User: The target is the Actinomycetes serine/threonine-protein kinase RsbW, or possibly one domain of it: MTDAVVIEHSLHACVDPDCLGKVHALVEQLWAESVDVAEIDRILFESAVLEIAGNIVQHSVSDQPILCNLTLRIYPTRLEAVFCDTAEEAAVDVESATMPDDLAESGRGLAMTKRALDQLSYQREGHVNCWRLSRTRTG

The starting binder is this nanobody: QVQLVESGGGLVQAGDSLRLSCAASGRTDNLRWLGWFRQAPGKERERVASIYLRTGYIDYADSVKGRFTISRDNAKRTLYLQMNTLKPEDTAVYYCAAVEGLLKIYWGQGTQVTVSS

A model of the two together, with the target as the first chain:
Amino acid sequence: MTDAVVIEHSLHACVDPDCLGKVHALVEQLWAESVDVAEIDRILFESAVLEIAGNIVQHSVSDQPILCNLTLRIYPTRLEAVFCDTAEEAAVDVESATMPDDLAESGRGLAMTKRALDQLSYQREGHVNCWRLSRTRTG
Amino acid sequence: QVQLVESGGGLVQAGDSLRLSCAASGRTDNLRWLGWFRQAPGKERERVASIYLRTGYIDYADSVKGRFTISRDNAKRTLYLQMNTLKPEDTAVYYCAAVEGLLKIYWGQGTQVTVSS
Repeated sequence: MTDAVVIEHSLHACVDPDCLGKVHALVEQLWAESVDVAEIDRILFESAVLEIAGNIVQHSVSDQPILCNLTLRIYPTRLEAVFCDTAEEAAVDVESATMPDDLAESGRGLAMTKRALDQLSYQREGHVNCWRLSRTRTG
Repeated sequence: QVQLVESGGGLVQAGDSLRLSCAASGRTDNLRWLGWFRQAPGKERERVASIYLRTGYIDYADSVKGRFTISRDNAKRTLYLQMNTLKPEDTAVYYCAAVEGLLKIYWGQGTQVTVSS
């Protein structure tokens, strides 16, 4: 990767119903510090980030407090988010983009999010889930 | 396809209230985000308020916090913006916007709000 990051912001928090407000605030801070990201890119990227965060808050399973780290990056050519958490392994197949009939609400949101992004991946490493999102900017 | 039609704009005095409505029609079952934007002459369009439908999270621009309230009526497929304590700097064309399936954004035609001192 040869692009240099222009702006980066991170959030470290426990996953709870209030964390969606924190995620939203982080995204708004990102936009406040960048005046050159196109309106359509901001809306669609923010929506995708909140969809993934919503999946984590709504469907995460753990008998311990769930910790998360969200990093948002603006590059000259793209927008990037990395969301890592300590919840149990996610029960969806991001690679196939298949929506089970009985999980249409959350699985449908993931399939739609995948279509809005250039890259959406999920990886489990040890006890940490990591979601990686990337969207090429139109401006 | 989604169509958005705003109404409720007009000419009012500073301190007055207005309620904007945005009627949505067409295929609205995949909407994920709804919002109000405004554009004053010579300025860039700015977000005023938004609702993220999956989570119910609502956000307001700092300039309108405490004065404006966004809400929706799913049965009527209508988005509202209650604007209280209006100021001359709130003068703008107000647009309703919706995001379908994270792939497509729809805009209304806009409704003019003019606040005179």

Where is the site?

Reply: It lies on target helices and mixes hydrophobic residues, including Leu20, Ile40, Ile43, Leu44, Leu50 and Met112, with polar ones such as His24, Glu39, Glu46, Glu51 and Arg108. Numbering is sequential along each chain, without an antibody scheme. All structures and binding effects here are computed estimates, untested by experiment.

User: What does L34M + I105L do to the nanobody?

Reply: Leu34 in CDR1 and Ile105 in CDR3 have no assignable contacts, since the starting design cannot be placed reliably. The mutant outperforms it in silico and becomes the running best. Leu105 rests against target Ile40 and Ile43, while Met34 makes no lasting contact. Leucine plausibly suits that hydrophobic patch, though Met34 could contribute indirectly.

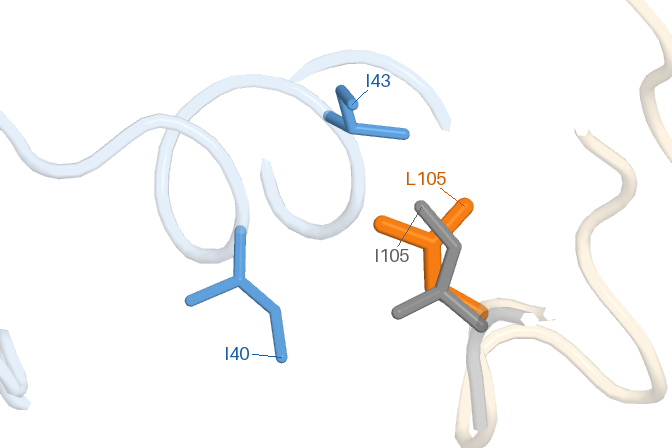
I105L beside target Ile40 and Ile43, with the old side chain gray, the new one orange and target residues blue. Here and below, any dashes link polar atoms that lie close in one sampled model; the description keeps to bonds found in a majority of the models.

User: What about R32F + R54Y?

Reply: Arg32 in CDR1 touches target Met112, near the like charge of Arg108. Arg54 in CDR2 forms a salt bridge with target Glu51 and hydrogen bonds with Asn55 and Gln58.

This mutant is far more likely to bind, by the model, and both mutations carry forward. The pose shifts: Phe32 meets target Leu44, Ser47 and Met112, and Tyr54 lies against Arg108, Gly109 and Met112. Binder Tyr52 gains a hydrogen bond to target His24, and binder Arg47 trades its salt bridge with Glu28 for one with Glu39. Relieving repulsion and covering nonpolar surface probably both help.

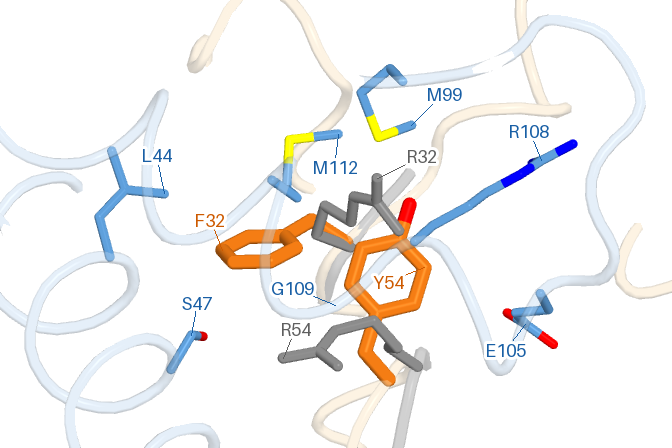
R32F and R54Y near target Leu44, Arg108 and Met112, with the old binder laid onto the new pose.

User: How does F32M + L105V compare?

Reply: Phe32 spans target Leu44, Ser47 and Met112, and Leu105 now touches Glu39 and Ile43. A weaker binder is expected, so the running best stays. Met32 reaches target Ser47 and Ala116, and Val105 only Ile40. Both remain hydrophobic, suggesting that shape and reach matter too.

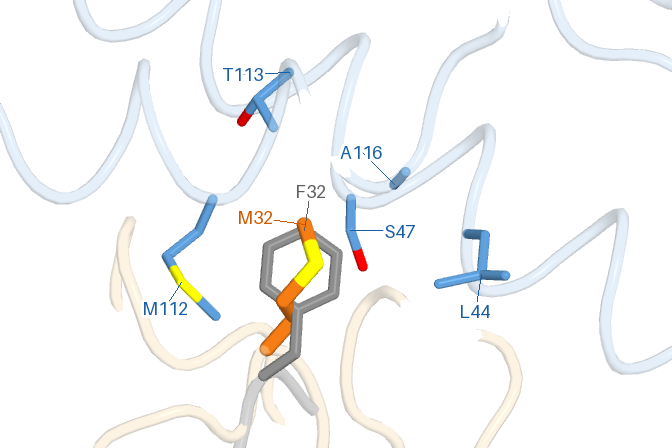
F32M among target Leu44, Ser47, Met112 and Ala116.

User: And F32N + W33L + G101Y?

Reply: Besides Phe32, this replaces Trp33, which leans on target Ile43, and CDR3's Gly101, which grazes Met112. It underperforms badly in silico. In a shifted pose, Asn32 hydrogen-bonds to target Ser47, Leu33 merely brushes that serine, and Tyr101 meets Glu51, Gly109 and Met112. These contacts apparently cannot replace the two CDR1 rings.

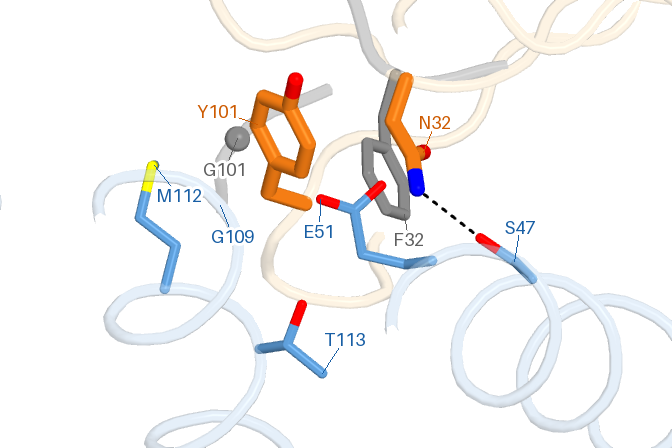
F32N and G101Y near target Ser47, Glu51 and Met112, with the old binder laid onto the new pose.

User: What happens with Y57P + L105Y?

Reply: Tyr57 in CDR2 covers target Leu20, Gly21, His24 and Leu50, while Leu105 sits by Glu39 and Ile43. By the model, binding becomes much less likely, and no dependable pose emerges. Proline removes a broad ring and constrains the backbone, and Tyr105 may be too bulky; either could be responsible.

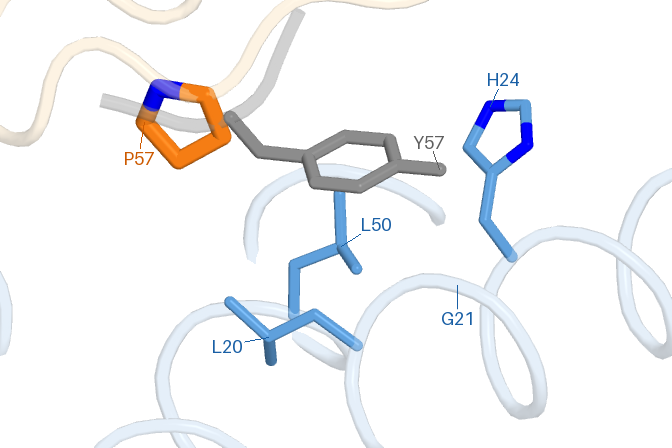
Y57P near target Leu20, Gly21, His24 and Leu50, with the mutant laid onto the earlier pose.

User: What of Y57I + L103Q + L105W?

Reply: Along with Tyr57 and Leu105, this changes CDR3's Leu103, which contacts target Leu44. The expected result is a much weaker binder. Ile57 keeps target His24 and Leu50 but loses Leu20 and Gly21, Gln103 moves to Arg135, and Trp105 touches Ile40 and Ile43. Binder Tyr52 also loses target His24. Thinner coverage around that histidine is one likely cost.

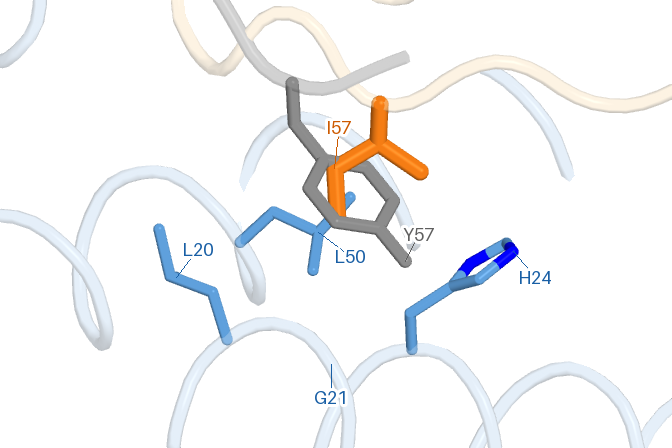
Y57I beside target Leu20, Gly21, His24 and Leu50.

User: How does Y52S + L103F fare?

Reply: Tyr52 in CDR2 hydrogen-bonds to target His24 and Glu46 and nestles against Ser47 and Leu50; Leu103 touches Leu44. The mutant underperforms by a wide margin in silico, with no trustworthy placement. Serine keeps a hydroxyl but is probably too short to bridge those partners, although Phe103 may also interfere.

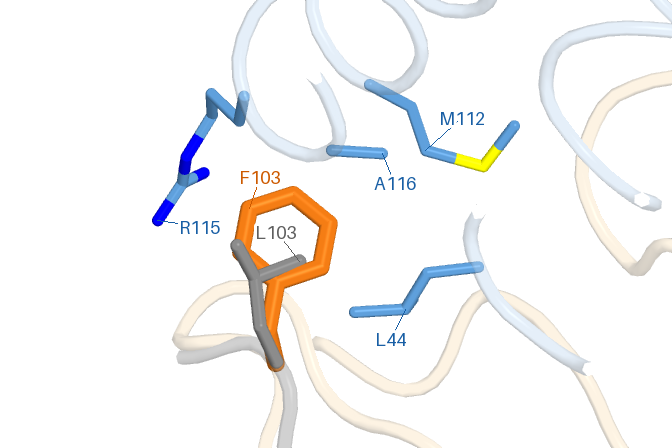
L103F near target Leu44, Met112, Arg115 and Ala116.

User: And N30R + Y52W + V99I?

Reply: Asn30 in CDR1 skims target Met99, Arg108 and Met112. Tyr52 links target His24 and Glu46, and CDR3's Val99 sits against Ile40 and Ile43. This version is far less likely to bind, by the model, which cannot settle on a pose. Tryptophan lacks tyrosine's hydroxyl, and Arg30 could repel target Arg108, but the causes cannot be separated.

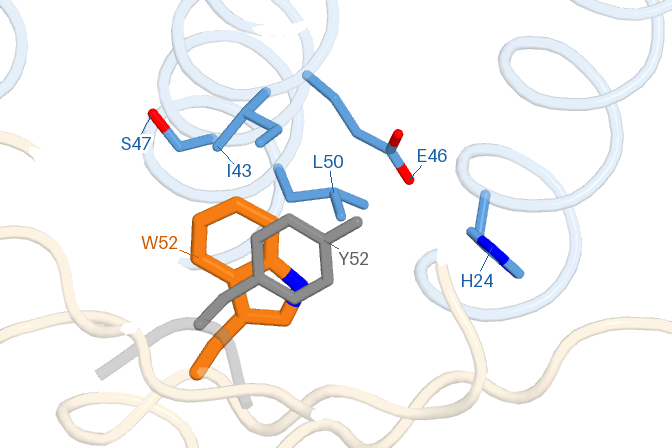
Y52W among target His24, Glu46, Ser47 and Leu50.

User: What does Y57I + L103V give?

Reply: It replaces the ring over target Leu20, Gly21, His24 and Leu50, and the leucine against Leu44. The mutant is expected to be a far weaker binder. Ile57 only grazes target Leu50, Val103 only grazes Ile40, and binder Tyr52 loses its hydrogen bond to His24. These smaller, branched side chains seem unable to span the same surface.

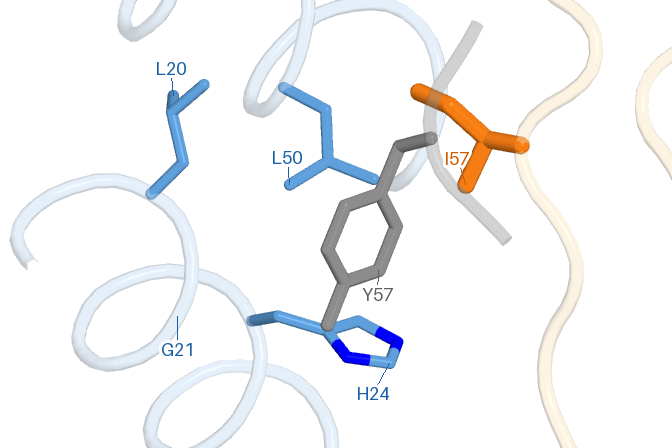
Y57I near target Leu20, Gly21, His24 and Leu50.

User: What about L53R + Y54R?

Reply: Leu53 in CDR2 has no stable partner, while Tyr54 lies along target Arg108, Gly109 and Met112. In silico, the mutant underperforms heavily. Arg53 pairs with target Glu105 but approaches positive Arg108, and Arg54 pairs with Glu51 but leaves Met112. Binder Tyr52 loses target His24. The salt bridges, perhaps weakened by competing water, apparently fail to repay the lost packing.

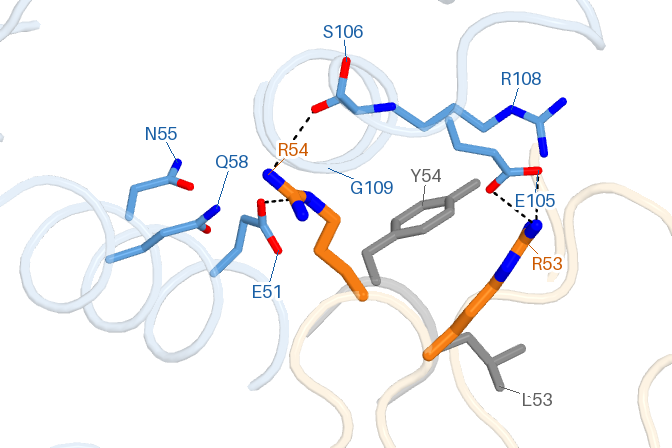
L53R and Y54R near target Glu51, Glu105, Arg108 and Gly109.

User: How about W33F + L53F?

Reply: Trp33 contacts target Ile43, and Leu53 holds nothing consistently. The model rates this mutant less likely to bind. Phe33 retains target Ile43 and Phe53 finds no partner, so the direct contacts explain little. Binder Tyr52 does lose target His24, hinting at an indirect disturbance.

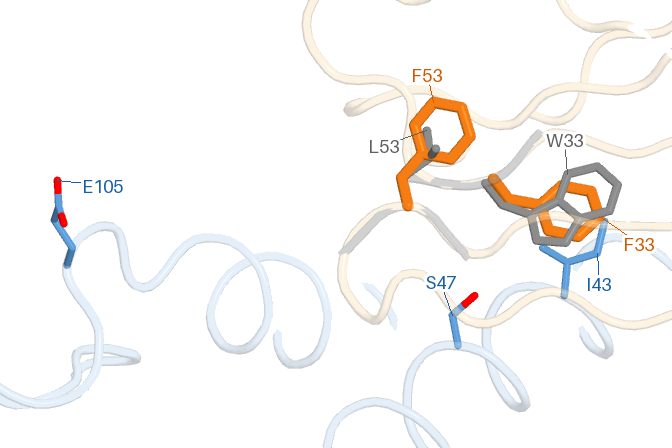
W33F and L53F near target Ile43, Ser47 and Glu105.

User: And W33F + Y52I?

Reply: Trp33 rests on target Ile43, and Tyr52 bonds to His24 and Glu46. A much weaker binder is expected, and its pose is unresolved. W33F keeps a pose when paired with L53F, so suspicion falls on Ile52, which offers neither a ring nor side-chain hydrogen bonds.

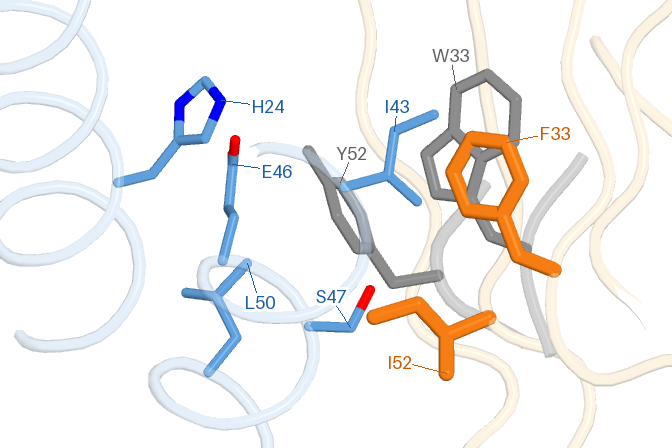
W33F and Y52I near target His24, Ile43, Glu46 and Leu50.

User: What follows from F32K + Y57T + K104L?

Reply: Phe32 and Tyr57 cover the target's Leu44 and Leu20 patches respectively, while CDR3's Lys104 lightly touches Ile40. The mutant is much less likely to bind, by the model, and has no reliable placement. Removing both rings, and putting a charge near hydrophobic surface, plausibly explains this.

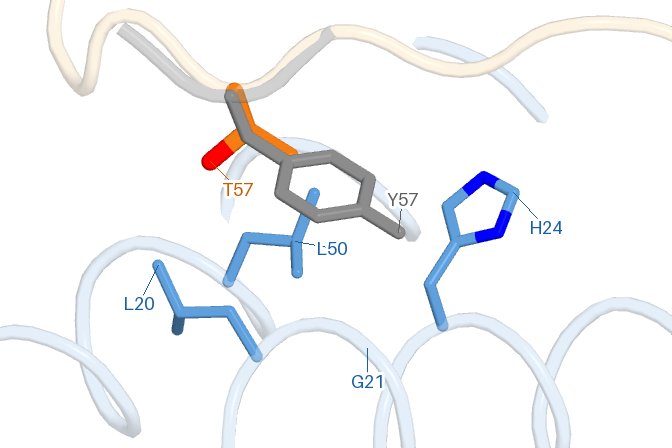
Y57T near target Leu20, His24 and Leu50, with the mutant laid onto the earlier pose.

User: How does Y54R + K104D do?

Reply: Tyr54 contacts target Arg108, Gly109 and Met112, and Lys104 brushes Ile40. This one greatly underperforms in silico. Arg54 forms a salt bridge with target Glu51 and a hydrogen bond to the Glu105 backbone, while Asp104 has no lasting contact. Binder Tyr52 loses its His24 bond and binder Tyr57 leaves target Leu50, suggesting that CDR2 sits less snugly.

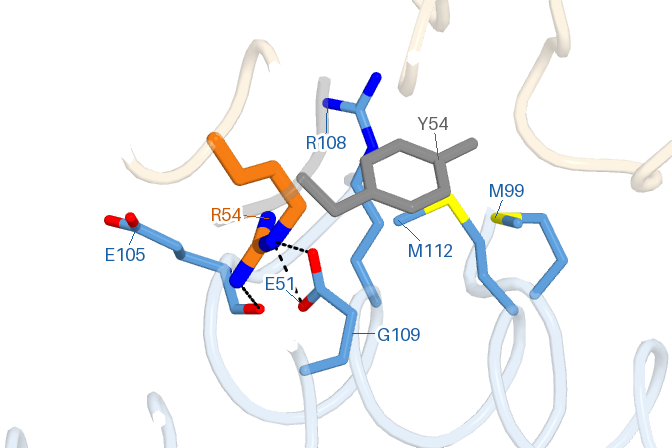
Y54R among target Glu51, Glu105, Arg108 and Met112.

User: And L53V + Y54R?

Reply: Leu53 has no regular contact, and Tyr54 covers the target's Arg108 and Met112 patch. The mutant is expected to be a weaker binder, though the drop is smaller than with the other Y54R combinations. Val53 stays unengaged, and Arg54 bridges to target Glu51 and Glu105, but binder Phe32 loses Leu44 and Ser47. Together, these combinations suggest that tyrosine suits position 54 better, although none isolates it.

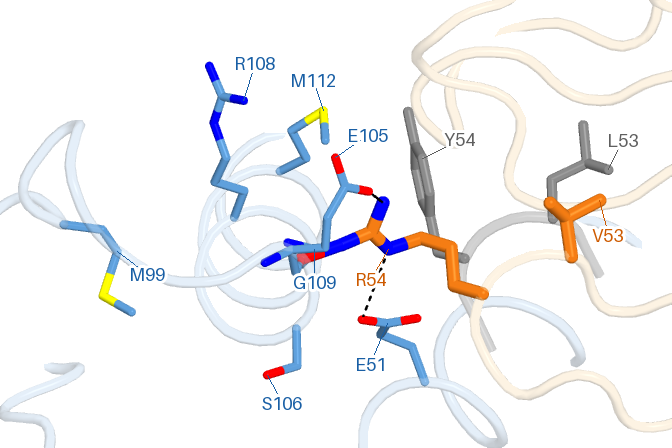
L53V and Y54R near target Glu51, Glu105 and Arg108.

User: What does L31I + T55L + L102G do?

Reply: Leu31 in CDR1 and Leu102 in CDR3 lack persistent contacts, while Thr55 in CDR2 touches target Leu50 and Glu51. The mutant outperforms the running best in silico and replaces it. Leu55 keeps the same partners, Ile31 and Gly102 stay clear of the target, and binder Phe32 loses Ser47. Leucine may cover target Leu50 better, but the contacts do not explain the gain, and loop effects are possible.

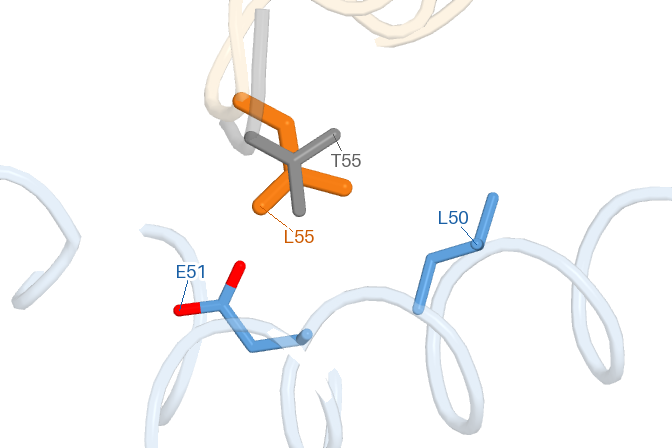
T55L beside target Leu50 and Glu51.

User: What about D29Y + L55I + G101N?

Reply: Asp29 in CDR1 grazes target Arg108, Leu55 rests on Leu50 and Glu51, and Gly101 now skims Arg115. The mutant is about as likely to bind, by the model, so the running best stands. Tyr29 still grazes target Arg108, Ile55 lightly touches Leu20, Leu50, Glu51 and Gly54, and Asn101 gains a backbone hydrogen bond with Arg115. Binder Asp59 loses its bond to target His24 and nears negative Glu28, so gains and losses may cancel.

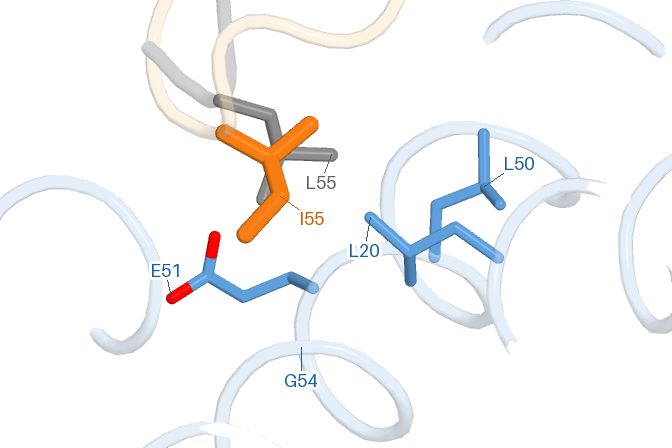
L55I among target Leu20, Leu50, Glu51 and Gly54.

User: And L55Y + G101Y?

Reply: Leu55 contacts target Leu50 and Glu51, and Gly101 just reaches Arg115. The mutant underperforms in silico. Tyr55 touches target Glu51 and Gly54 but leaves Leu50, while Tyr101 meets Met99, Met112 and Arg115. Binder Tyr52 swaps its hydrogen bonds with target His24 and Glu46 for one with Glu51, so the added bulk may dislodge it.

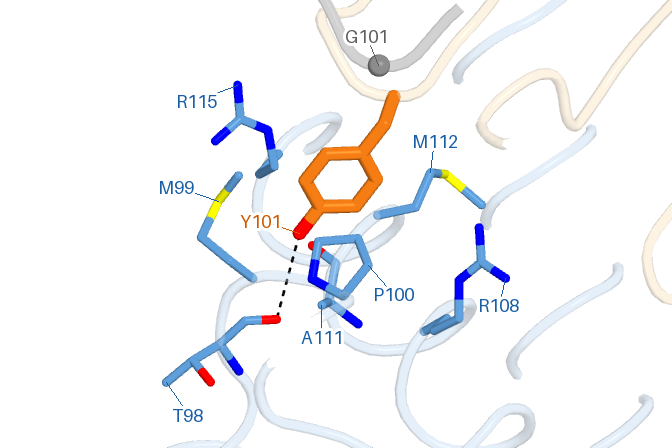
G101Y near target Met99, Met112 and Arg115.

User: Which design is best overall?

Reply: The one carrying L31I + R32F + L34M + R54Y + T55L + L102G + I105L. Its modelled interface is confident, and it is expected to be a far stronger binder than the start.

Its sequence is: QVQLVESGGGLVQAGDSLRLSCAASGRTDNIFWMGWFRQAPGKERERVASIYLYLGYIDYADSVKGRFTISRDNAKRTLYLQMNTLKPEDTAVYYCAAVEGGLKLYWGQGTQVTVSS

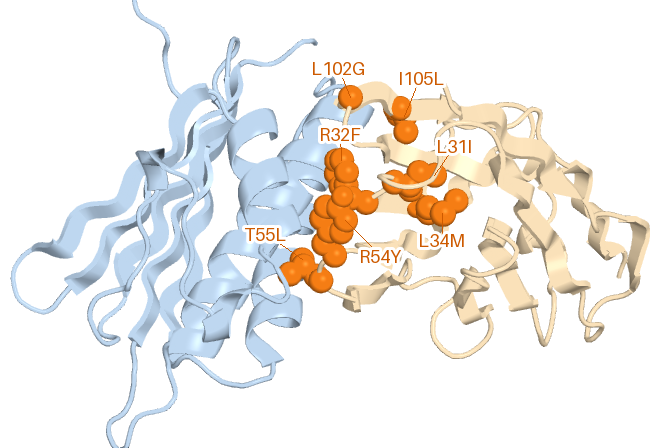
The final complex, with the target pale blue, the binder pale orange and side chains that differ from the start as orange spheres.

User: What does this target want from a binder?

Reply: The predictions favor aromatic residues across its helices. Binder Tyr52 hydrogen-bonds to target His24 and Glu46, Tyr57 covers Leu20, Gly21, His24 and Leu50, Tyr54 lies along Arg108, Gly109 and Met112, Phe32 joins Leu44 and Met112, and Trp33 meets Ile43.

Aliphatic side chains complete the fit: binder Leu55 at target Leu50, Val99 and Leu105 at Ile40 and Ile43, and Leu103 at Leu44 and Arg115. Polar support comes from binder Asp59 at target His24 and framework Arg47 at Glu39 and Glu46, with framework Phe37 also against Glu39.

Since the mutations come in groups, individual roles remain inferences. Still, the predictions argue against replacing Tyr52 or Tyr57, shrinking the CDR1 rings, putting positive charge at binder positions 32 or 54, or adding bulk that pulls Tyr52 away from target His24 and Glu46.